Fitting a nanobody to a DUF4399 domain-containing protein

This site on a DUF4399 domain-containing protein poses a problem of mixed chemistry. Small nonpolar side chains lie among histidines, charged groups and exposed backbone, so a binder has to cover the greasy parts without leaving polar atoms buried and unpaired. All structures and binding effects described here are computed predictions, not experimental results.

The target sequence is: MLNKKWIAGAVCVAALAVSTLARAEARVFFVEPKDGATVSNPVHVKFGLEGMALKPAGDMTPDTGHHHLLIDGKPLPKGDVIPATEHSLHFGKAQTETDVTLPPGQHTLTLQLGDGAHRSYGPELSSTITVNVK

The starting nanobody is: QGQLVESGGGLVQPGGSLRLSCADAGSDFSDSILGWYRQAPGKERELVARIFPDGITNYADFVKGRFTISRDNAKSTLYLQMNSLKPEDTAMYYCAKLRDGSSGSAPMYWGQGTRVTVSA

Here is the predicted structure of the unmutated complex.
């Protein structure tokens, strides 16, 4: 009786481990600009995502999300509500690119993946580059 | 900023209620992230509540369930129902609009504000 319960439990654990492994291979990145680039306004920014699917805001399907672009911001802890301001841009229609106008000088751009409720997936699903604006 | 007009502020006793309204005479209301901010004298403007195009809301910690943000896309109007008001809620209240996924620049558009005074 005890051994049959453990066999069934082991099968459930194996299925859960497969789901966890798939999430661990996901990443976000900048297609452009390159880290350290010198750029002119408007700065064209393209977002990349691998290992997860883009879905619009409001879609709570597991392992899906949409991009947020933080200007001079840092990656956010998992579960944190991602701000929506002039410096924390929200791409709730699953957009993958934008133009931004930045003051001259050095800035950071951070991509942060969020779930359908606008909560951060954490720093593991973020990417930060530095740009130098002429 | 002549596109957002707040109303509904006033003088109210502690524990009282007010309903703020913000009419958007511009376009893109239904696709915009909308918010209420407040600024007390000598303090920086701070978020009170925010509502996304999908209807998901965020509240500042100090709200503690006392305020409710809502939007009526058909009337292009944003609301803030304020209950259980406290003296520390005294401030100028501003509505704000930010286009979701905007390109180029992403300015926040602000109303002129409506004054809320909570005093004994």
């Amino acid at each position: 009786m005890l051994n049959k319960k453990w066999i069934a439990g082991a099968v459930c654990v194996a299925a859960l481990a497969v789901s966890t492994l798939a999430r661990a291979e996901a990443r976000v990145f900048f297609v452009e600009p390159k880290d350290g680039a010198t750029v002119s306004n408007p700065v064209h920014v393209k977002f990349g995502l691998e290992g997860m699917a883009l879905k619009p805001a409001g879609d709570m399907t597991p392992d899906t999300g949409h991009h947020h672009l933080l200007i001079d911001g840092k990656p956010l802890p998992k579960g944190d509500v991602i701000p929506a301001t002039e410096h924390s841009l929200h791409f709730g229609k699953a957009q993958t690119e934008t133009d931004v106008t930045l003051p001259p000088g050095q800035h950071t751009l951070t991509l942060q993946l969020g779930d359908g409720a606008h909560r951060s997936y954490g720093p593991e699903l973020s990417s930060t580059i530095t740009v130098n604006v002429k | 900023q002549g596109q957002l007009v707040e109303s509904g502020g006033g003088l109210v006793q502690p524990g009282g209620s007010l309903r703020l309204s913000c009419a958007d005479a511009g376009s893109d209301f239904s696709d915009s992230i909308l918010g209420w901010y407040r600024q007390a004298p000598g303090k920086e403007r701070e978020l009170v509540a925010r509502i996304f195009p999908d209807g998901i809301t965020n509240y500042a910690d100090f709200v503690k369930g006392r305020f409710t943000i809502s939007r009526d896309n058909a009337k292009s109007t944003l609301y803030l129902q304020m209950n259980s008001l406290k003296p520390e809620d005294t401030a100028m209240y501003y509505c704000a609009k930010l286009r979701d996924g905007s390109s180029g620049s992403a300015p926040m558009y602000w109303g002129q504000g409506t004054r809320v005074t909570v005093s004994a």

Residues are numbered sequentially along each chain, not by an antibody scheme. At the start, the binder's CDR2 loop lies against target Pro83, Ala84 and His118, CDR3 reaches target Glu86, His90 and Asp99, and Asp31 in CDR1 forms a salt bridge with target Lys93. Every change is made in the binder, and each design is compared with the template, meaning the best design so far.

The first design is Asp100Gln in CDR3, where the aspartate rests on target His90 and hydrogen bonds to it and to the target's Gly92 backbone. Predicted binding is much weaker. No reliable pose emerges, so either the added length or the lost charge could be responsible.

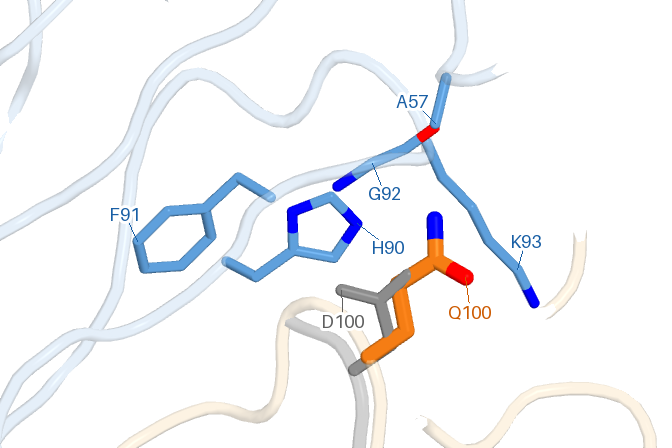
Asp100Gln beside target His90, Gly92 and Lys93, with the old side chain gray, the new one orange and target residues blue. Dashes in these pictures mark polar contacts in a single prediction; the description keeps to bonds found in a majority of the models.

Arg50Met replaces a CDR2 arginine that lies against target Pro83 and Ala84. Predicted binding is stronger, and this becomes the template. Methionine keeps both contacts, while binder Ile56 gains target Val81 and binder Asp54 loses a hydrogen bond to the target's Gly58 backbone. This nonpolar patch probably suits a neutral side chain better than a charged one.

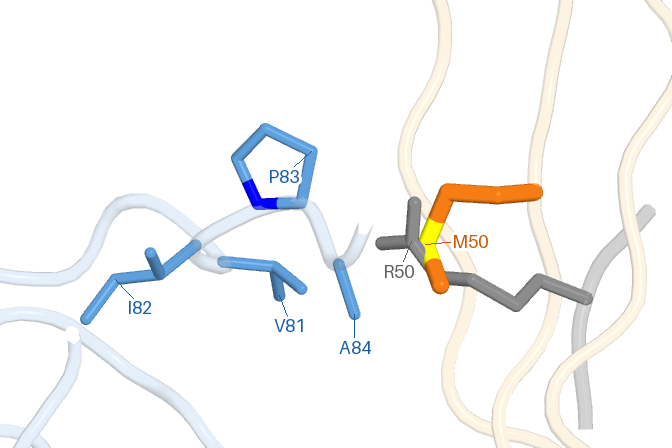
Arg50Met beside target Pro83 and Ala84.

In CDR3, Met108Asp changes a residue that leans on target Glu86. The result is weaker predicted binding. The aspartate hydrogen bonds to that glutamate's backbone but brings two negative charges together, and repulsion likely outweighs the new bond. CDR2 also loses some packing against target Val81 and Ala84.

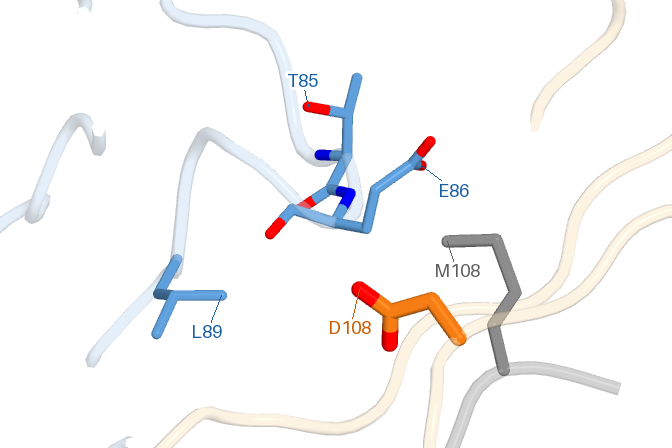
Met108Asp near target Thr85, Glu86 and Leu89.

Asp100Asn returns to the aspartate that touches and hydrogen bonds to target His90. Predicted binding is far weaker, and the binder cannot be placed with confidence. Asparagine is almost the same size as aspartate, which points to the lost charge as the problem it shares with glutamine.

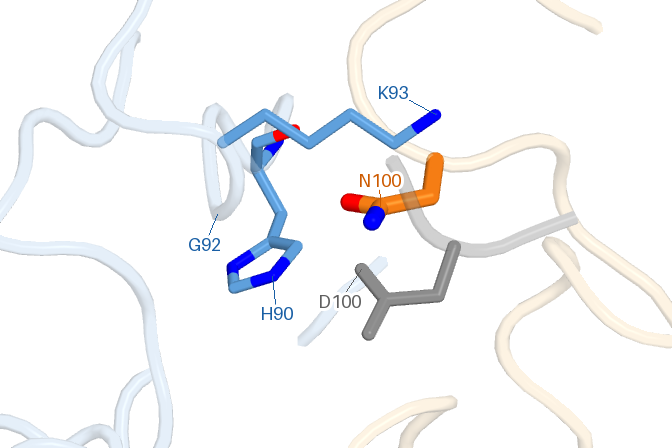
Asp100Asn near target His90, Gly92 and Lys93.

The next design pairs Gly101Pro with Ser105Thr in CDR3. The glycine's backbone hydrogen bonds to target Gln95, and the serine just grazes target Asp99. Together they give much weaker predicted binding and no dependable pose. Proline removes a backbone NH and restricts the loop, a plausible cause, although threonine's part cannot be separated.

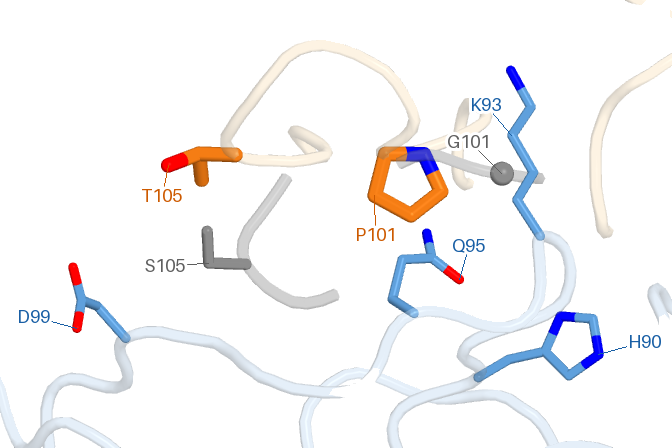
Gly101Pro and Ser105Thr laid onto the template's pose, near target His90, Gln95 and Asp99.

Met50Leu and Ile56Val come together in CDR2, where the methionine covers target Pro83 and Ala84 and the isoleucine meets target Val81, Ala117 and His118. Binding is predicted to be weaker. Leucine only skims its patch and valine no longer reaches target Val81, so looser packing at either position may explain it.

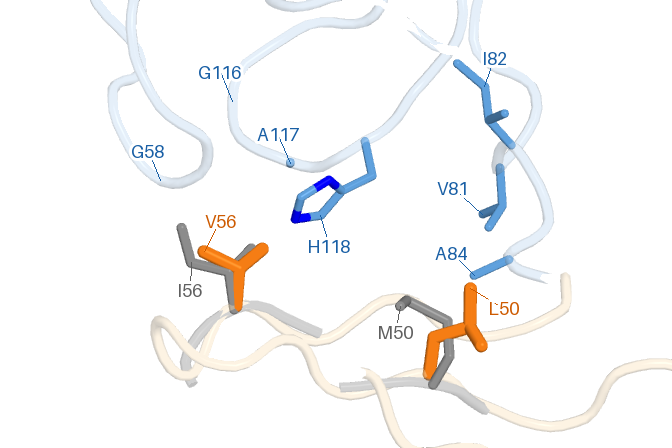
Met50Leu and Ile56Val, with the template laid onto the new pose, near target Val81, Ala84, Ala117 and His118.

Asp100His puts a ring in place of the aspartate bonded to target His90. Predicted binding is again much weaker, with no trustworthy pose. Three largely neutral replacements of different shapes now agree, suggesting that the carboxylate matters, perhaps because target Lys93 is nearby.

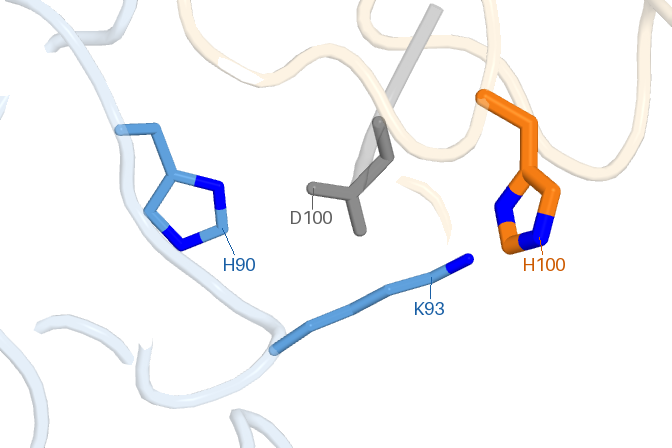
Asp100His laid onto the template's pose, beside target His90 and Lys93.

Another design combines Ile56Leu with Ser102Thr. The isoleucine contacts target Val81, Ala117 and His118, while the CDR3 serine brushes target Gln95. The pair makes predicted binding weaker. Leucine keeps target Ala117 and His118 but misses Val81, and threonine makes only glancing contact with target Phe91 and Thr98. Reduced packing may contribute, but neither change is isolated.

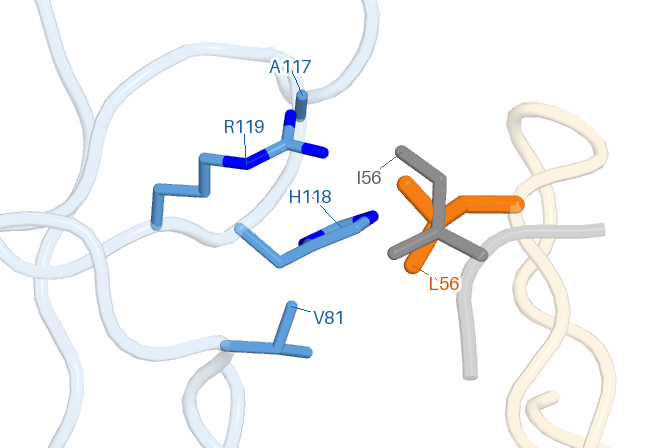
Ile56Leu near target Val81, Ala117 and His118.

Ile56Phe offers an aromatic ring in place of the same isoleucine on target Val81, Ala117 and His118. Predicted binding comes out stronger, and the change joins Met50 in the template. Phenylalanine also misses target Val81, so that contact is dispensable, and a broad ring probably fits target Ala117 and His118 better. Elsewhere, binder Asp31 regains its salt bridge and binder Asp54 its bond to target Gly58. Binder Asp100 loses its hydrogen bond to target His90, so that bond alone is unlikely to explain the aspartate's importance.

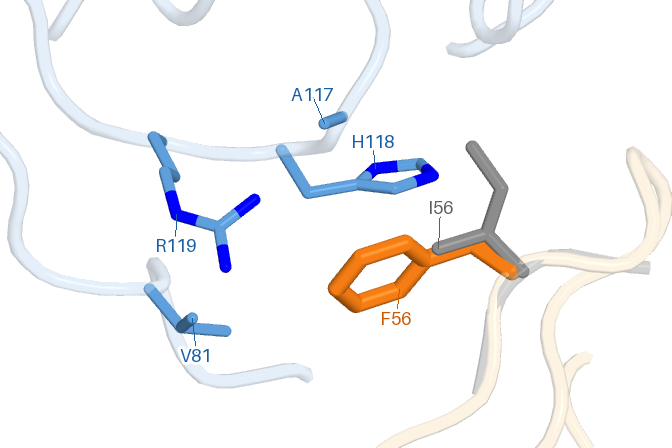
Ile56Phe, with the earlier binder laid onto the new pose, near target Val81, Ala117 and His118.

Ala106Gly removes a methyl group from a CDR3 residue that scarcely reaches target Glu86. Predicted binding is much weaker. Glycine keeps that faint contact and others appear elsewhere, so the contacts do not explain the result. A more flexible loop is one possibility.

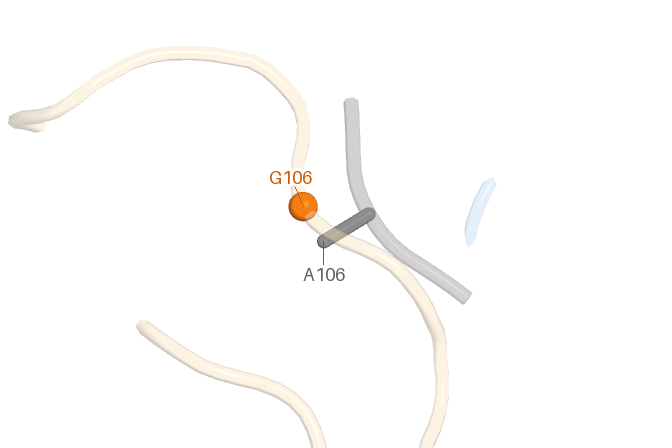
Ala106Gly, with no target residue close enough to be drawn.

Met50Arg is tried with Leu98Glu. In this template the methionine only brushes target Ala84, while the CDR3 leucine sits against target Ala84, Thr85 and Glu86. Much weaker predicted binding follows, without a credible pose. Arginine was already less favorable at position 50, and the new glutamate could be repelled by target Glu86, so both may contribute.

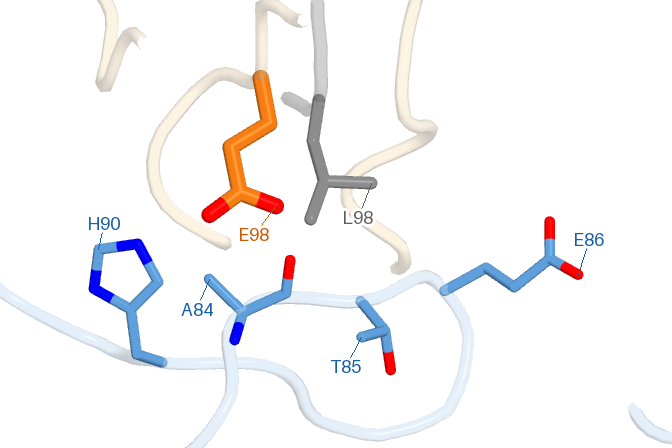
Leu98Glu near target Ala84, Thr85 and Glu86.

Ser105Glu replaces a serine that now hydrogen bonds to the backbone of target Thr101. This leaves predicted binding far weaker and the pose uncertain. A long, charged side chain probably cannot stand in for a small hydroxyl so close to the target's backbone.

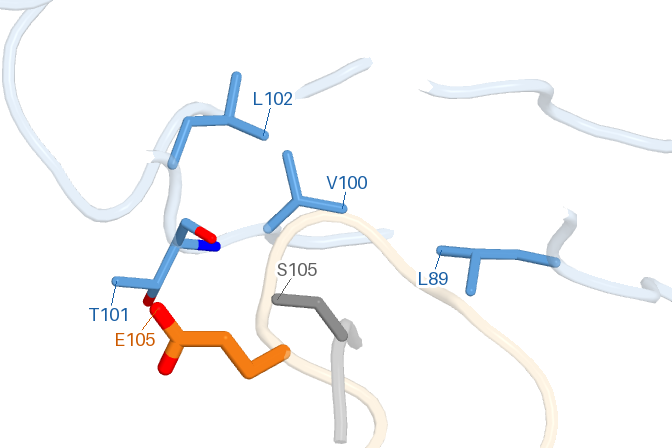
Ser105Glu laid onto the template's pose, near target Leu89, Val100 and Thr101.

Phe56Arg and Gly101Ile alter two loops at once. The phenylalanine covers target Ala117 and His118, and the glycine's backbone hydrogen bonds to target Thr98 and the target's His90 backbone. Predicted binding is much weaker, with no reliable structure to inspect. Arginine may suit the ring's site poorly, or isoleucine may crowd the close backbone approach.

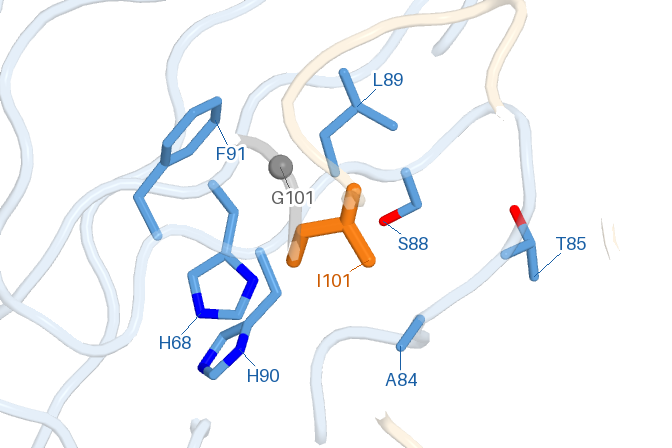
Gly101Ile laid onto the template's pose, near target Leu89, His90 and Phe91.

Leu98Tyr comes with Met108Lys. The leucine touches target Ala84, Thr85 and Glu86, and the methionine meets that glutamate through packing and a backbone hydrogen bond. The prediction is for much weaker binding, and no pose is convincing. Lysine looks complementary to the glutamate, but tyrosine's bulk or the loss of methionine's packing could outweigh any attraction.

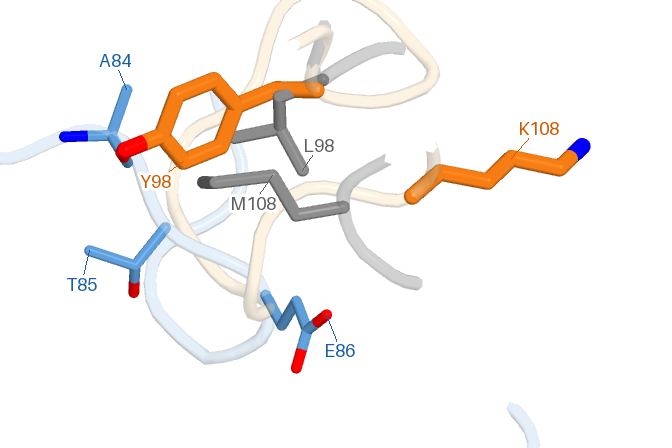
Leu98Tyr and Met108Lys laid onto the template's pose, near target Ala84, Thr85 and Glu86.

Asp54Gly removes a CDR2 side chain that touches target Ala57 and Gly58 and hydrogen bonds to target His118 and the Gly58 backbone. Predicted binding turns out far weaker. Glycine retains only a trace of contact with target Gly58, and binder Phe52 and Leu98 lose some packing. The aspartate likely anchors this loop.

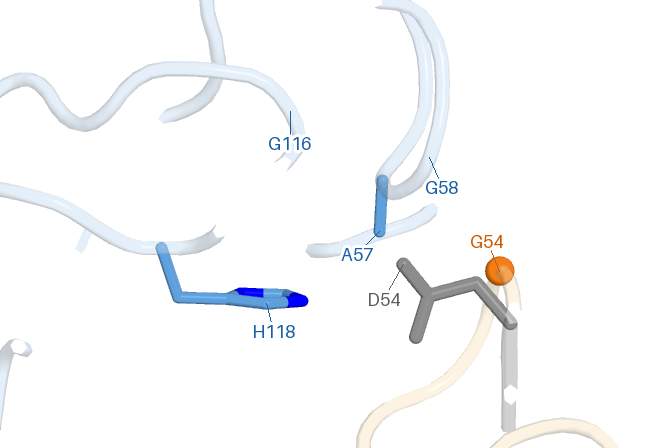
Asp54Gly near target Ala57, Gly58 and His118.

Met50Ala with Phe56Trp shrinks the residue grazing target Ala84 and enlarges the ring on target Ala117 and His118. Predicted binding is stronger, and both changes are kept. The pose shifts, with alanine settling against target Ala84 and tryptophan retaining the ring's partners. Binder framework residue Tyr37 now touches and hydrogen bonds to target Glu86, while binder Asp54 loses its bond to target Gly58. A smaller residue and a broader ring may let the binder seat differently, but neither can take the credit alone.

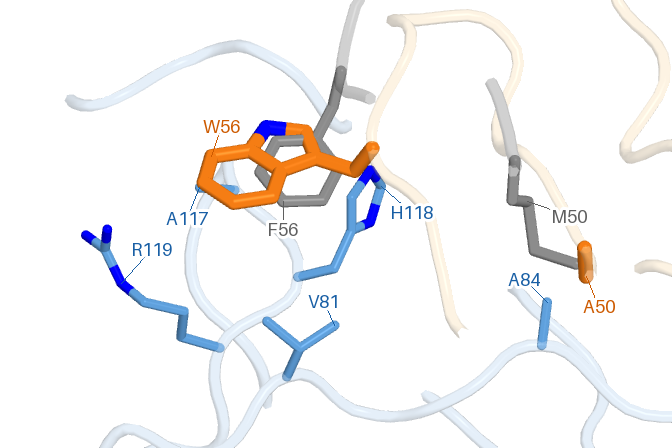
Met50Ala and Phe56Trp near target Ala84, Ala117 and His118.

That design is the best overall. It differs from the start by Arg50Ala and Ile56Trp, and its predicted binding is much stronger, although confidence in the modelled interface is only moderate.

Its sequence is: QGQLVESGGGLVQPGGSLRLSCADAGSDFSDSILGWYRQAPGKERELVAAIFPDGWTNYADFVKGRFTISRDNAKSTLYLQMNSLKPEDTAMYYCAKLRDGSSGSAPMYWGQGTRVTVSA

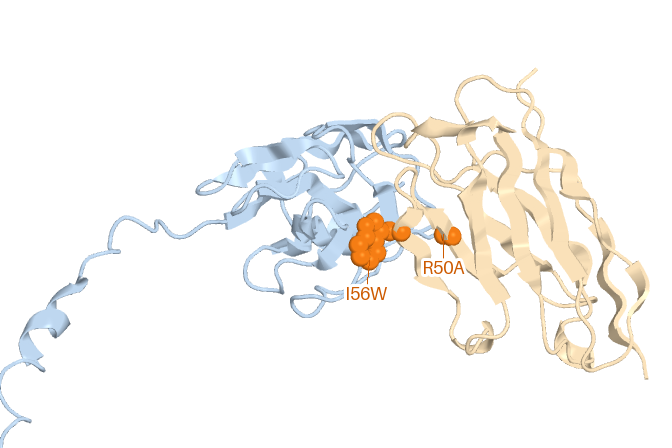
The whole final complex, with the target pale blue, the binder pale orange and the side chains changed by Arg50Ala and Ile56Trp as orange spheres.

For this target, the predictions favor an aromatic ring at binder position 56, against target Ala117 and His118, and a nonpolar residue at position 50, over target Ala84. Shape seems to count too: methionine helps at 50, as does alanine paired with Trp56, but leucine paired with Val56 does not. They also favor keeping binder Asp54 beside target His118, and binder Asp100, even though its direct contacts do not persist in the final model.

Elsewhere in CDR3, the favored binder keeps nonpolar Leu98 and Met108 along target Ala84 to Glu86, and small Gly101 and Ser105 where the two backbones pair, though much of that evidence comes from paired changes. The predictions argue against neutralizing binder position 100, putting an acid at 105 or 108, or cutting 54 or 106 back to glycine.